The starting design is an 87-residue minibinder set against the MSP domain of R05D3.5, an uncharacterized protein from Caenorhabditis elegans. It has three helices and a short terminal strand that pairs with the target's own strands. None of the binders here has been made or tested; their structures and binding are all predictions.

Target sequence: HIAIEDRAHQSSRLQVQKVEFKCTEDRKPISVNLKLHNPTAVTVSYKVRCTSADIFRVQPPLGFVKPSETVSIVIWYQNQDKKDAISKNHYFAFYHTNSDGRTARELWANSKVEGVRRLPASFLST

Starting binder: MSAAERARLRRRFRALIRRAAAAYAFGRFRSPSERGRYFVGMWEEYDELKDLVEESGDQAAFREETTAIESIGQQADREEGLRITLQ

Co-folded model of the target and the binder:
Amino acid sequence: HIAIEDRAHQSSRLQVQKVEFKCTEDRKPISVNLKLHNPTAVTVSYKVRCTSADIFRVQPPLGFVKPSETVSIVIWYQNQDKKDAISKNHYFAFYHTNSDGRTARELWANSKVEGVRRLPASFLST
Amino acid sequence: MSAAERARLRRRFRALIRRAAAAYAFGRFRSPSERGRYFVGMWEEYDELKDLVEESGDQAAFREETTAIESIGQQADREEGLRITLQ
């Protein structure tokens, strides 16, 4: 399976393994910009879940990526209380499924998940 | 939690780790989608166990187990689907 071997070799060297927030003392929101690339021949829909909507915001939280395209998403950390952030294990789950022409809302209403990538959140004091 | 409860939970964690490691290393899946769904299920079972650890405040006692299963799942997930990189 040529695509799997090439993907594993190239992907593991270039992909992020965590979402790291460089926290400042001013308690202002902090963002991390990520790119999602679809290496397949079919349009893929993604849905991003996080462990706490009270402290994180994902923009946009769902959408589509056409074959060989790359899209951007922004993940925000509210940065209001460091103790809550460092006392819990937070992560972001990037679910994906192949698109079949339906809207993202219709597609995800059936809980049709083809896979997930989970990235832990990390908090670095600056 | 009691020592007996902790031992039972650790056995559940280690059983999940063994199943996940075997599936990652030797799993025979009919399609990439079947493989993806398997590891989604592994994460769901892991979340149930992790919730029990967090409810009891025993996170430090299970760090080895949680680290092991998360490493397996993250590697399996990185080999499938969308590629995620830093902007």

The binder's tail, from Arg83 to Gln87, makes backbone hydrogen bonds with target His37, Lys35 and Asn33 on one side and Val16 on the other. Within it, Ile84 reaches toward target Val16, Leu34, Phe94, Arg117 and Leu119. The binder's second helix lies along the target strand running from Glu114 to Arg118, where binder Arg37 and Asp47 form salt bridges at opposite ends.

## Mutant 1: R83S, I84V, T85E

Three consecutive replacements alter the binder's strand. Arg83 hydrogen-bonds to target Ser11 and rests on Gln15, His37 and Pro39; Ile84 occupies the hydrophobic patch; Thr85 touches target Gln15. If the binder undergoes these replacements, its complex is predicted to form far less readily.

No reliable pose emerges. Smaller side chains at 83 and 84 may remove packing that steadies the strand, although the three effects cannot be separated. The starting design remains the incumbent, the best design so far.

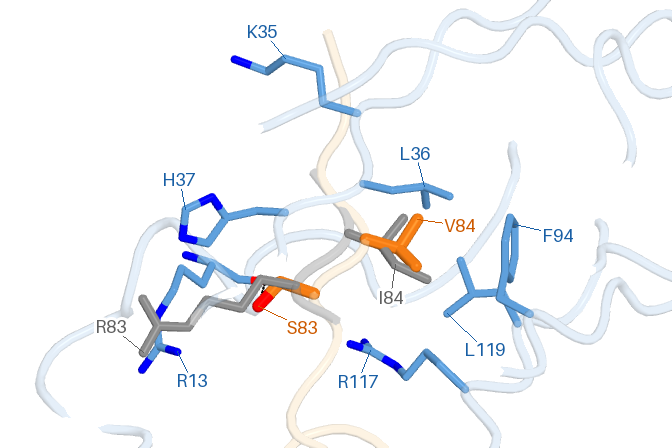
I84V and R83S are shown with old side chains gray, new ones orange, and target residues, including His37, Phe94 and Leu119, blue. These views use one predicted model apiece and draw its polar contacts as dashes; the discussion ignores those that don't recur across predictions.

## Mutant 2: Y38F

Binder Tyr38, on the second helix, has no lasting contact with the target, and phenylalanine removes only its hydroxyl. For the Y38F mutant, the predicted strength of binding grows greatly.

Phe38 makes no lasting contact either, and binder Arg78 leaves target Ser12, so the contacts do not explain the gain. Perhaps a less polar ring settles the binder's own fold. This mutant becomes the incumbent.

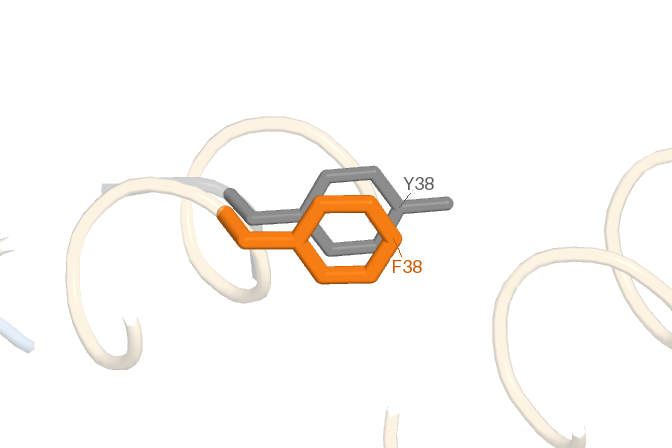
Y38F is shown, with no target residue near enough to draw.

## Mutant 3: E54Y, I84N

Glu54, on the binder's second helix, only grazes target Asn89, while Ile84 sits against the patch around target Phe94. Versus the incumbent, this mutant is predicted to be much the weaker binder.

The binder docks differently, with Tyr54 on target His1 and Asn84 loosely beside target Lys47, Val48, Arg49 and Ala53. A polar amide is costly to bury among hydrocarbons, which makes Asn84 the likelier cause, though it is not tested alone.

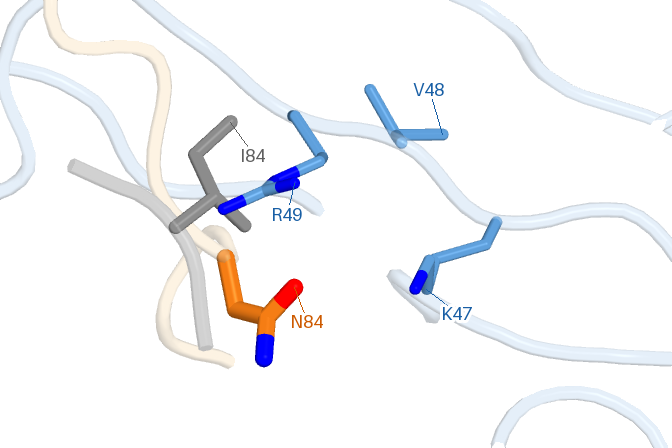
I84N is shown near target Lys47, Val48 and Arg49, with the old binder superposed on the new pose.

## Mutant 4: V40L

Binder Val40 lies on the second helix against target Gly115 and Val116. Given V40L, the mutant is expected to fall far short of the incumbent in binding the target.

Its placement becomes uncertain. Glycine has no side chain, so the helix presumably approaches the target backbone closely here, and the longer leucine may hold the surfaces apart.

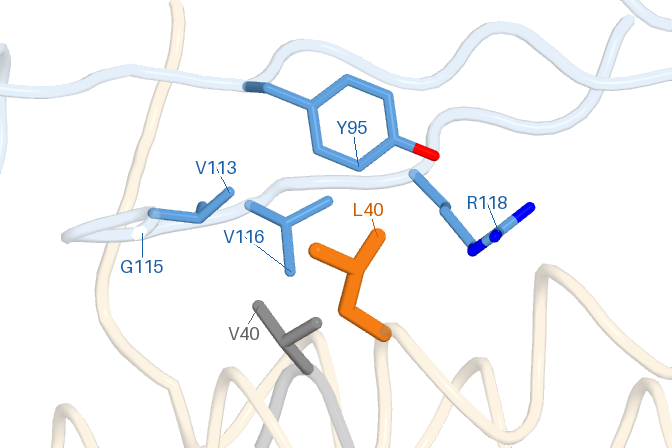
V40L is shown with target Tyr95, Val113, Gly115, Val116 and Arg118.

## Mutant 5: F26Y, Q75R, L86I

Phe26 and Gln75, on the binder's first and third helices, have no stable target partners. Strand residue Leu86 brushes target Val16, Val32, Asn33 and Leu34. Modelled engagement of the target by this mutant wanes.

Ile86 now presses on target Val16, while binder Ile84 loses its packing there. Contacts gained by binder Trp43, Leu82 and Thr85 bring no net benefit. Branching near the backbone at 86 may disturb the strand's fit, but the other replacements could contribute.

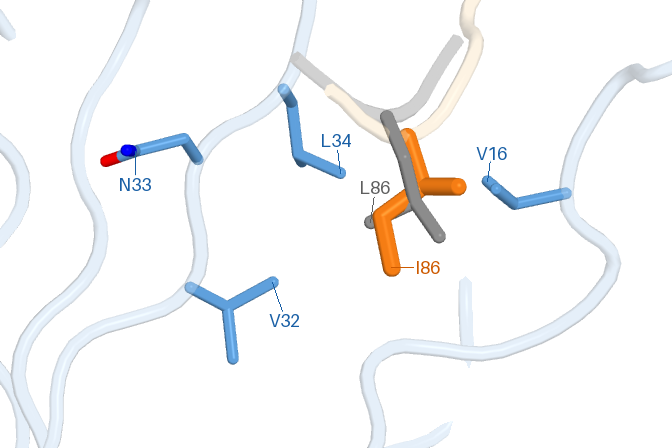
L86I is shown beside target Val16, Val32, Asn33 and Leu34.

## Mutant 6: R37I, T85W, Q87Y

In the incumbent, helical Arg37 only skims target Val113 and Glu114. Binder Thr85 touches target Gln15 and pairs with the Lys35 backbone, while terminal Gln87 rests on target Asn33 and Lys35 and hydrogen-bonds to Ser72. If the binder takes all three replacements, the complex is expected to form much less readily.

There is no dependable pose to inspect. Two bulky rings may crowd the strand pairing, and isoleucine removes a positive charge near target Glu114.

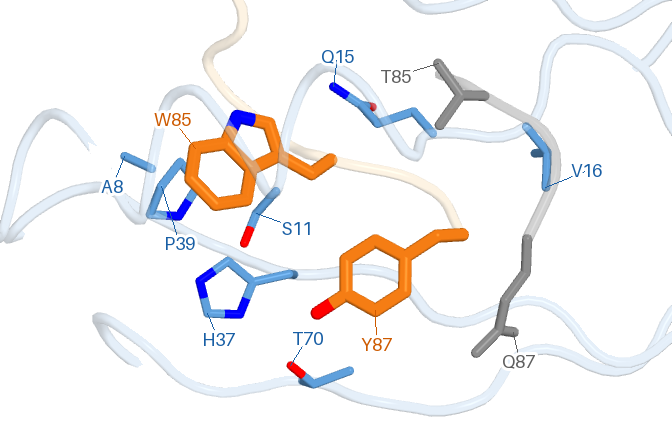
T85W and Q87Y are shown with target residues including Gln15, Val16 and His37, the old binder overlaid on the new pose.

## Mutant 7: D77Q

Asp77, on the binder's third helix, lies against target Val116 and Arg117. For the D77Q mutant, the computed strength of binding shrinks.

Gln77 contacts target Arg117 and Arg118 and hydrogen-bonds to the latter's backbone, as does binder Gln74. Binder Arg78 trades its hold on target Gln15 for a bond to Gln17. The longer, neutral side chain may shift the loop and forfeit attraction to the arginines. New hydrogen bonds need not mean a better design.

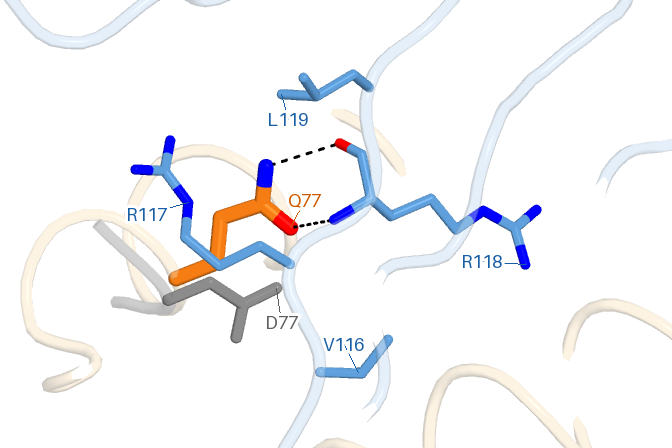
D77Q is shown against target Val116, Arg117, Arg118 and Leu119.

## Mutant 8: A61V, L86I

Binder Ala61, on the third helix, has no regular target contact, and Leu86 lightly meets target Val16 and Val32 through Leu34. Versus the incumbent, this mutant is computed to be a far weaker binder.

Ile86 rests on target Val16, Val32 and Leu34, while binder Leu82 exchanges target Val65 for His96. Both mutants carrying L86I lose ground, which casts suspicion on it without isolating it. Valine also suits a helix less well than alanine.

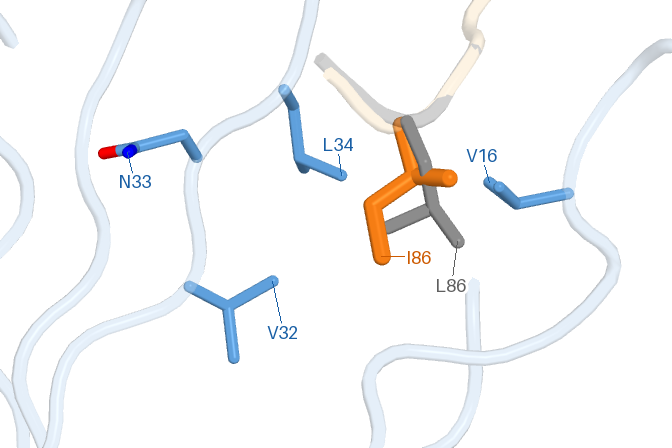
L86I is shown among target Val16, Val32, Asn33 and Leu34.

## Mutant 9: D77V

Binder Asp77, beside target Val116 and Arg117, now becomes a small hydrophobic residue. Given D77V, the mutant is expected to trail the incumbent in binding by a wide margin.

No clear docking arrangement is found. Together with the glutamine result, this suggests that a short, polar side chain suits this arginine-lined site.

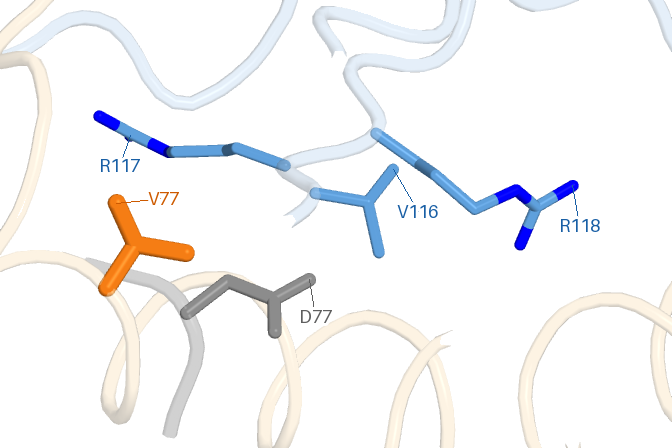
D77V is shown with target Val116, Arg117 and Arg118.

## Mutant 10: A25E, F26Y, G73L

Ala25 and Phe26 belong to the binder's first helix and Gly73 to its third; none consistently touches the target. Predicted engagement of the target by this mutant intensifies.

The new side chains form no lasting target contacts either, but binder Arg78 is no longer close to the like charge of target Arg117. Replacing a flexible glycine may steady the third helix, though no single replacement can claim the credit. All three join Y38F in the incumbent.

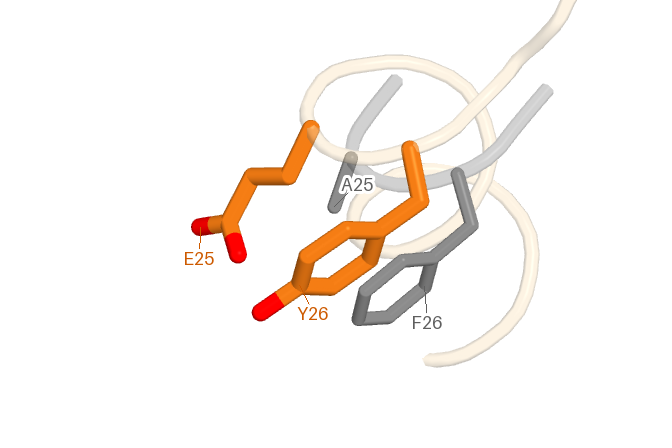
A25E and F26Y are shown, with no target residue within drawing range.

## Mutant 11: G36R, I84V, T85S

Gly36, on the binder's second helix, grazes target Glu114 and Gly115. Binder Ile84 fills its patch, which here includes target Leu36, and Thr85 leans on target Leu14 and Gln15. If the binder undergoes these replacements, its complex is predicted to form far less readily.

The pose is unresolved. Arginine may not fit where glycine sits, and both strand replacements remove a methyl group available for packing.

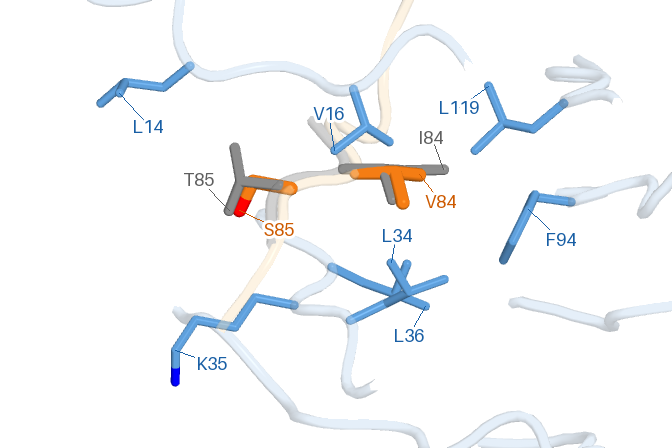
I84V and T85S are shown with target residues including Leu14, Val16, Leu34 and Phe94.

## Mutant 12: G36Q, L82F

Binder Gly36, near target Glu114 and Gly115, changes along with loop residue Leu82, which nestles against target Asn38, Val44 and Val65. For this mutant, the modelled strength of binding shrinks sharply.

Again the binder has no trustworthy placement. Both mutants that enlarge position 36 fare badly, consistent with limited room there, but a rigid ring at 82 could equally be responsible.

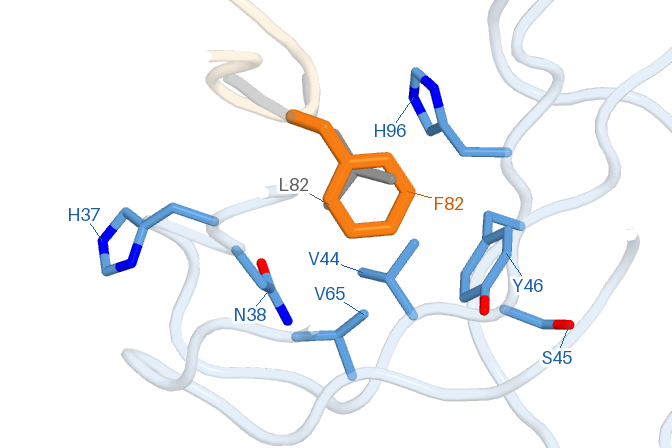
L82F is shown amid target residues including Asn38, Val44, Tyr46 and Val65.

## Mutant 13: W43Y, D77T

Trp43, on the binder's second helix, covers target Val116 and Arg118, and binder Asp77 meets Val116 and Arg117. Versus the incumbent, this mutant is predicted to be the stronger binder.

Tyr43 keeps both partners, whereas Thr77 makes only glancing contact. In the binder's loop, Glu80 and the Gly81 backbone gain hydrogen bonds to target His96, and Leu82 reaches target Leu36, although some packing on target Glu114 and Arg117 goes. A smaller ring may let the binder reseat itself. Both replacements carry forward.

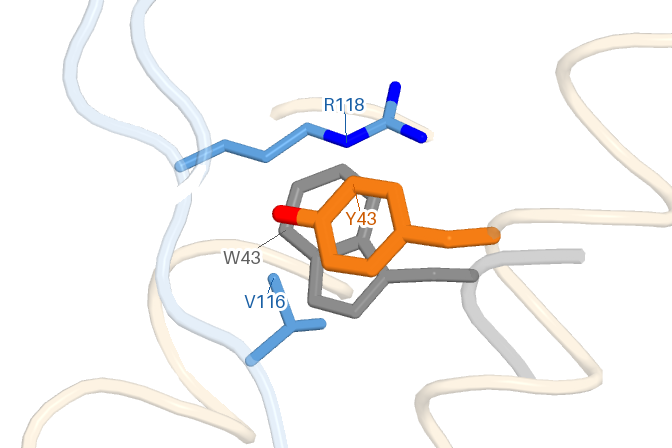
W43Y is shown against target Val116 and Arg118.

## Mutant 14: Y43W

Binder Tyr43, resting on target Val116 and Arg118, reverts to tryptophan while Thr77 stays. Given Y43W, the mutant is expected to fall well short of the incumbent in binding.

Trp43 retains only target Arg118. Binder Glu80 loses its bond to target His96, while binder Glu25 and Ser33 pick up target His1 and Glu114, respectively. This isolates tyrosine as valuable alongside Thr77, and suggests that D77T alone does not account for the preceding gain.

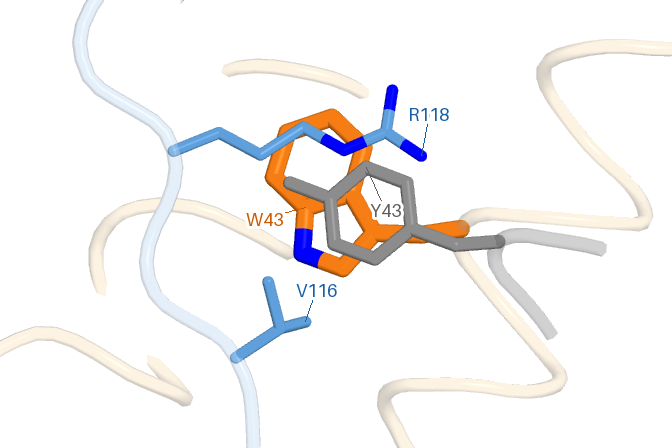
Y43W is shown beside target Val116 and Arg118.

## Mutant 15: I84Y

Binder Ile84 lies among target Val16, Leu34, Leu36, Phe94 and Leu119. Computed engagement of the target by the I84Y mutant wanes.

Tyr84 preserves the backbone hydrogen bonds and touches target Leu36, Phe94 and Arg117, but gives up packing on Val16, Leu34 and Leu119. The loop's bonds to target His96 also disappear. A flat ring with a polar tip probably fits this patch less snugly than isoleucine.

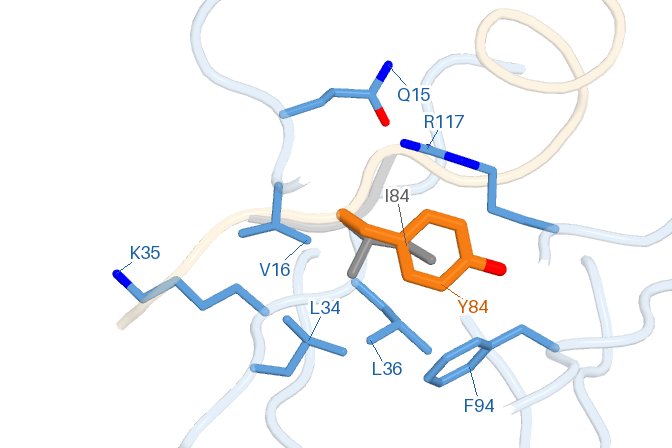
I84Y is shown with target residues including Val16, Leu36, Phe94 and Arg117.

## What the target wants

The best design is mutant 13, carrying A25E, F26Y, Y38F, W43Y, G73L and D77T. It is predicted to bind far better than the starting design, with a confidently modelled interface.

Final binder: MSAAERARLRRRFRALIRRAAAAYEYGRFRSPSERGRFFVGMYEEYDELKDLVEESGDQAAFREETTAIESILQQATREEGLRITLQ

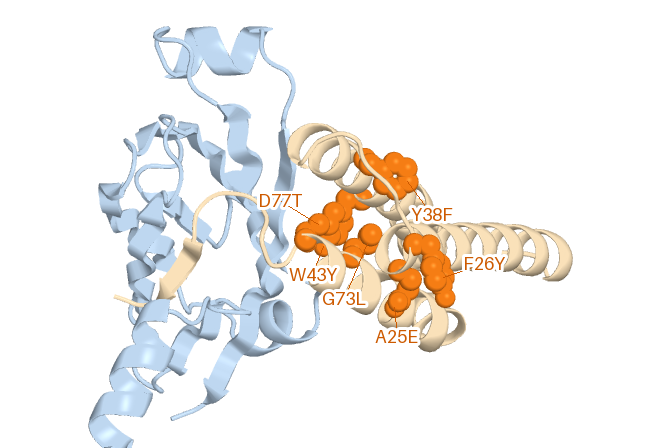
The final complex is shown with the target pale blue, the binder pale orange, and side chains that differ from the start as orange spheres.

The predictions favor a binder strand paired by its backbone with target Val16, Asn33, Lys35 and His37. Binder position 84 is best served by isoleucine, filling the hydrophobic patch, with Leu82, Arg83, Thr85, Leu86 and Gln87 retained around it and the preceding loop bonded to target His96.

On the binder's second helix, they favor compact Val40 over target Gly115 and Tyr43 against target Val116 and Arg118; binder Asp47, never varied, keeps its salt bridge to that arginine. A short, polar residue appears to suit binder position 77. Away from the interface, Phe38 is favored, as are Glu25, Tyr26 and Leu73 as a group.

The predictions argue against leucine at binder position 40, glutamine or valine at 77, tyrosine at 84, and tryptophan at 43 alongside Thr77. Less certainly, because these replacements come in combinations, they also discourage enlarging Gly36, placing isoleucine at 86, and making position 84 smaller or polar.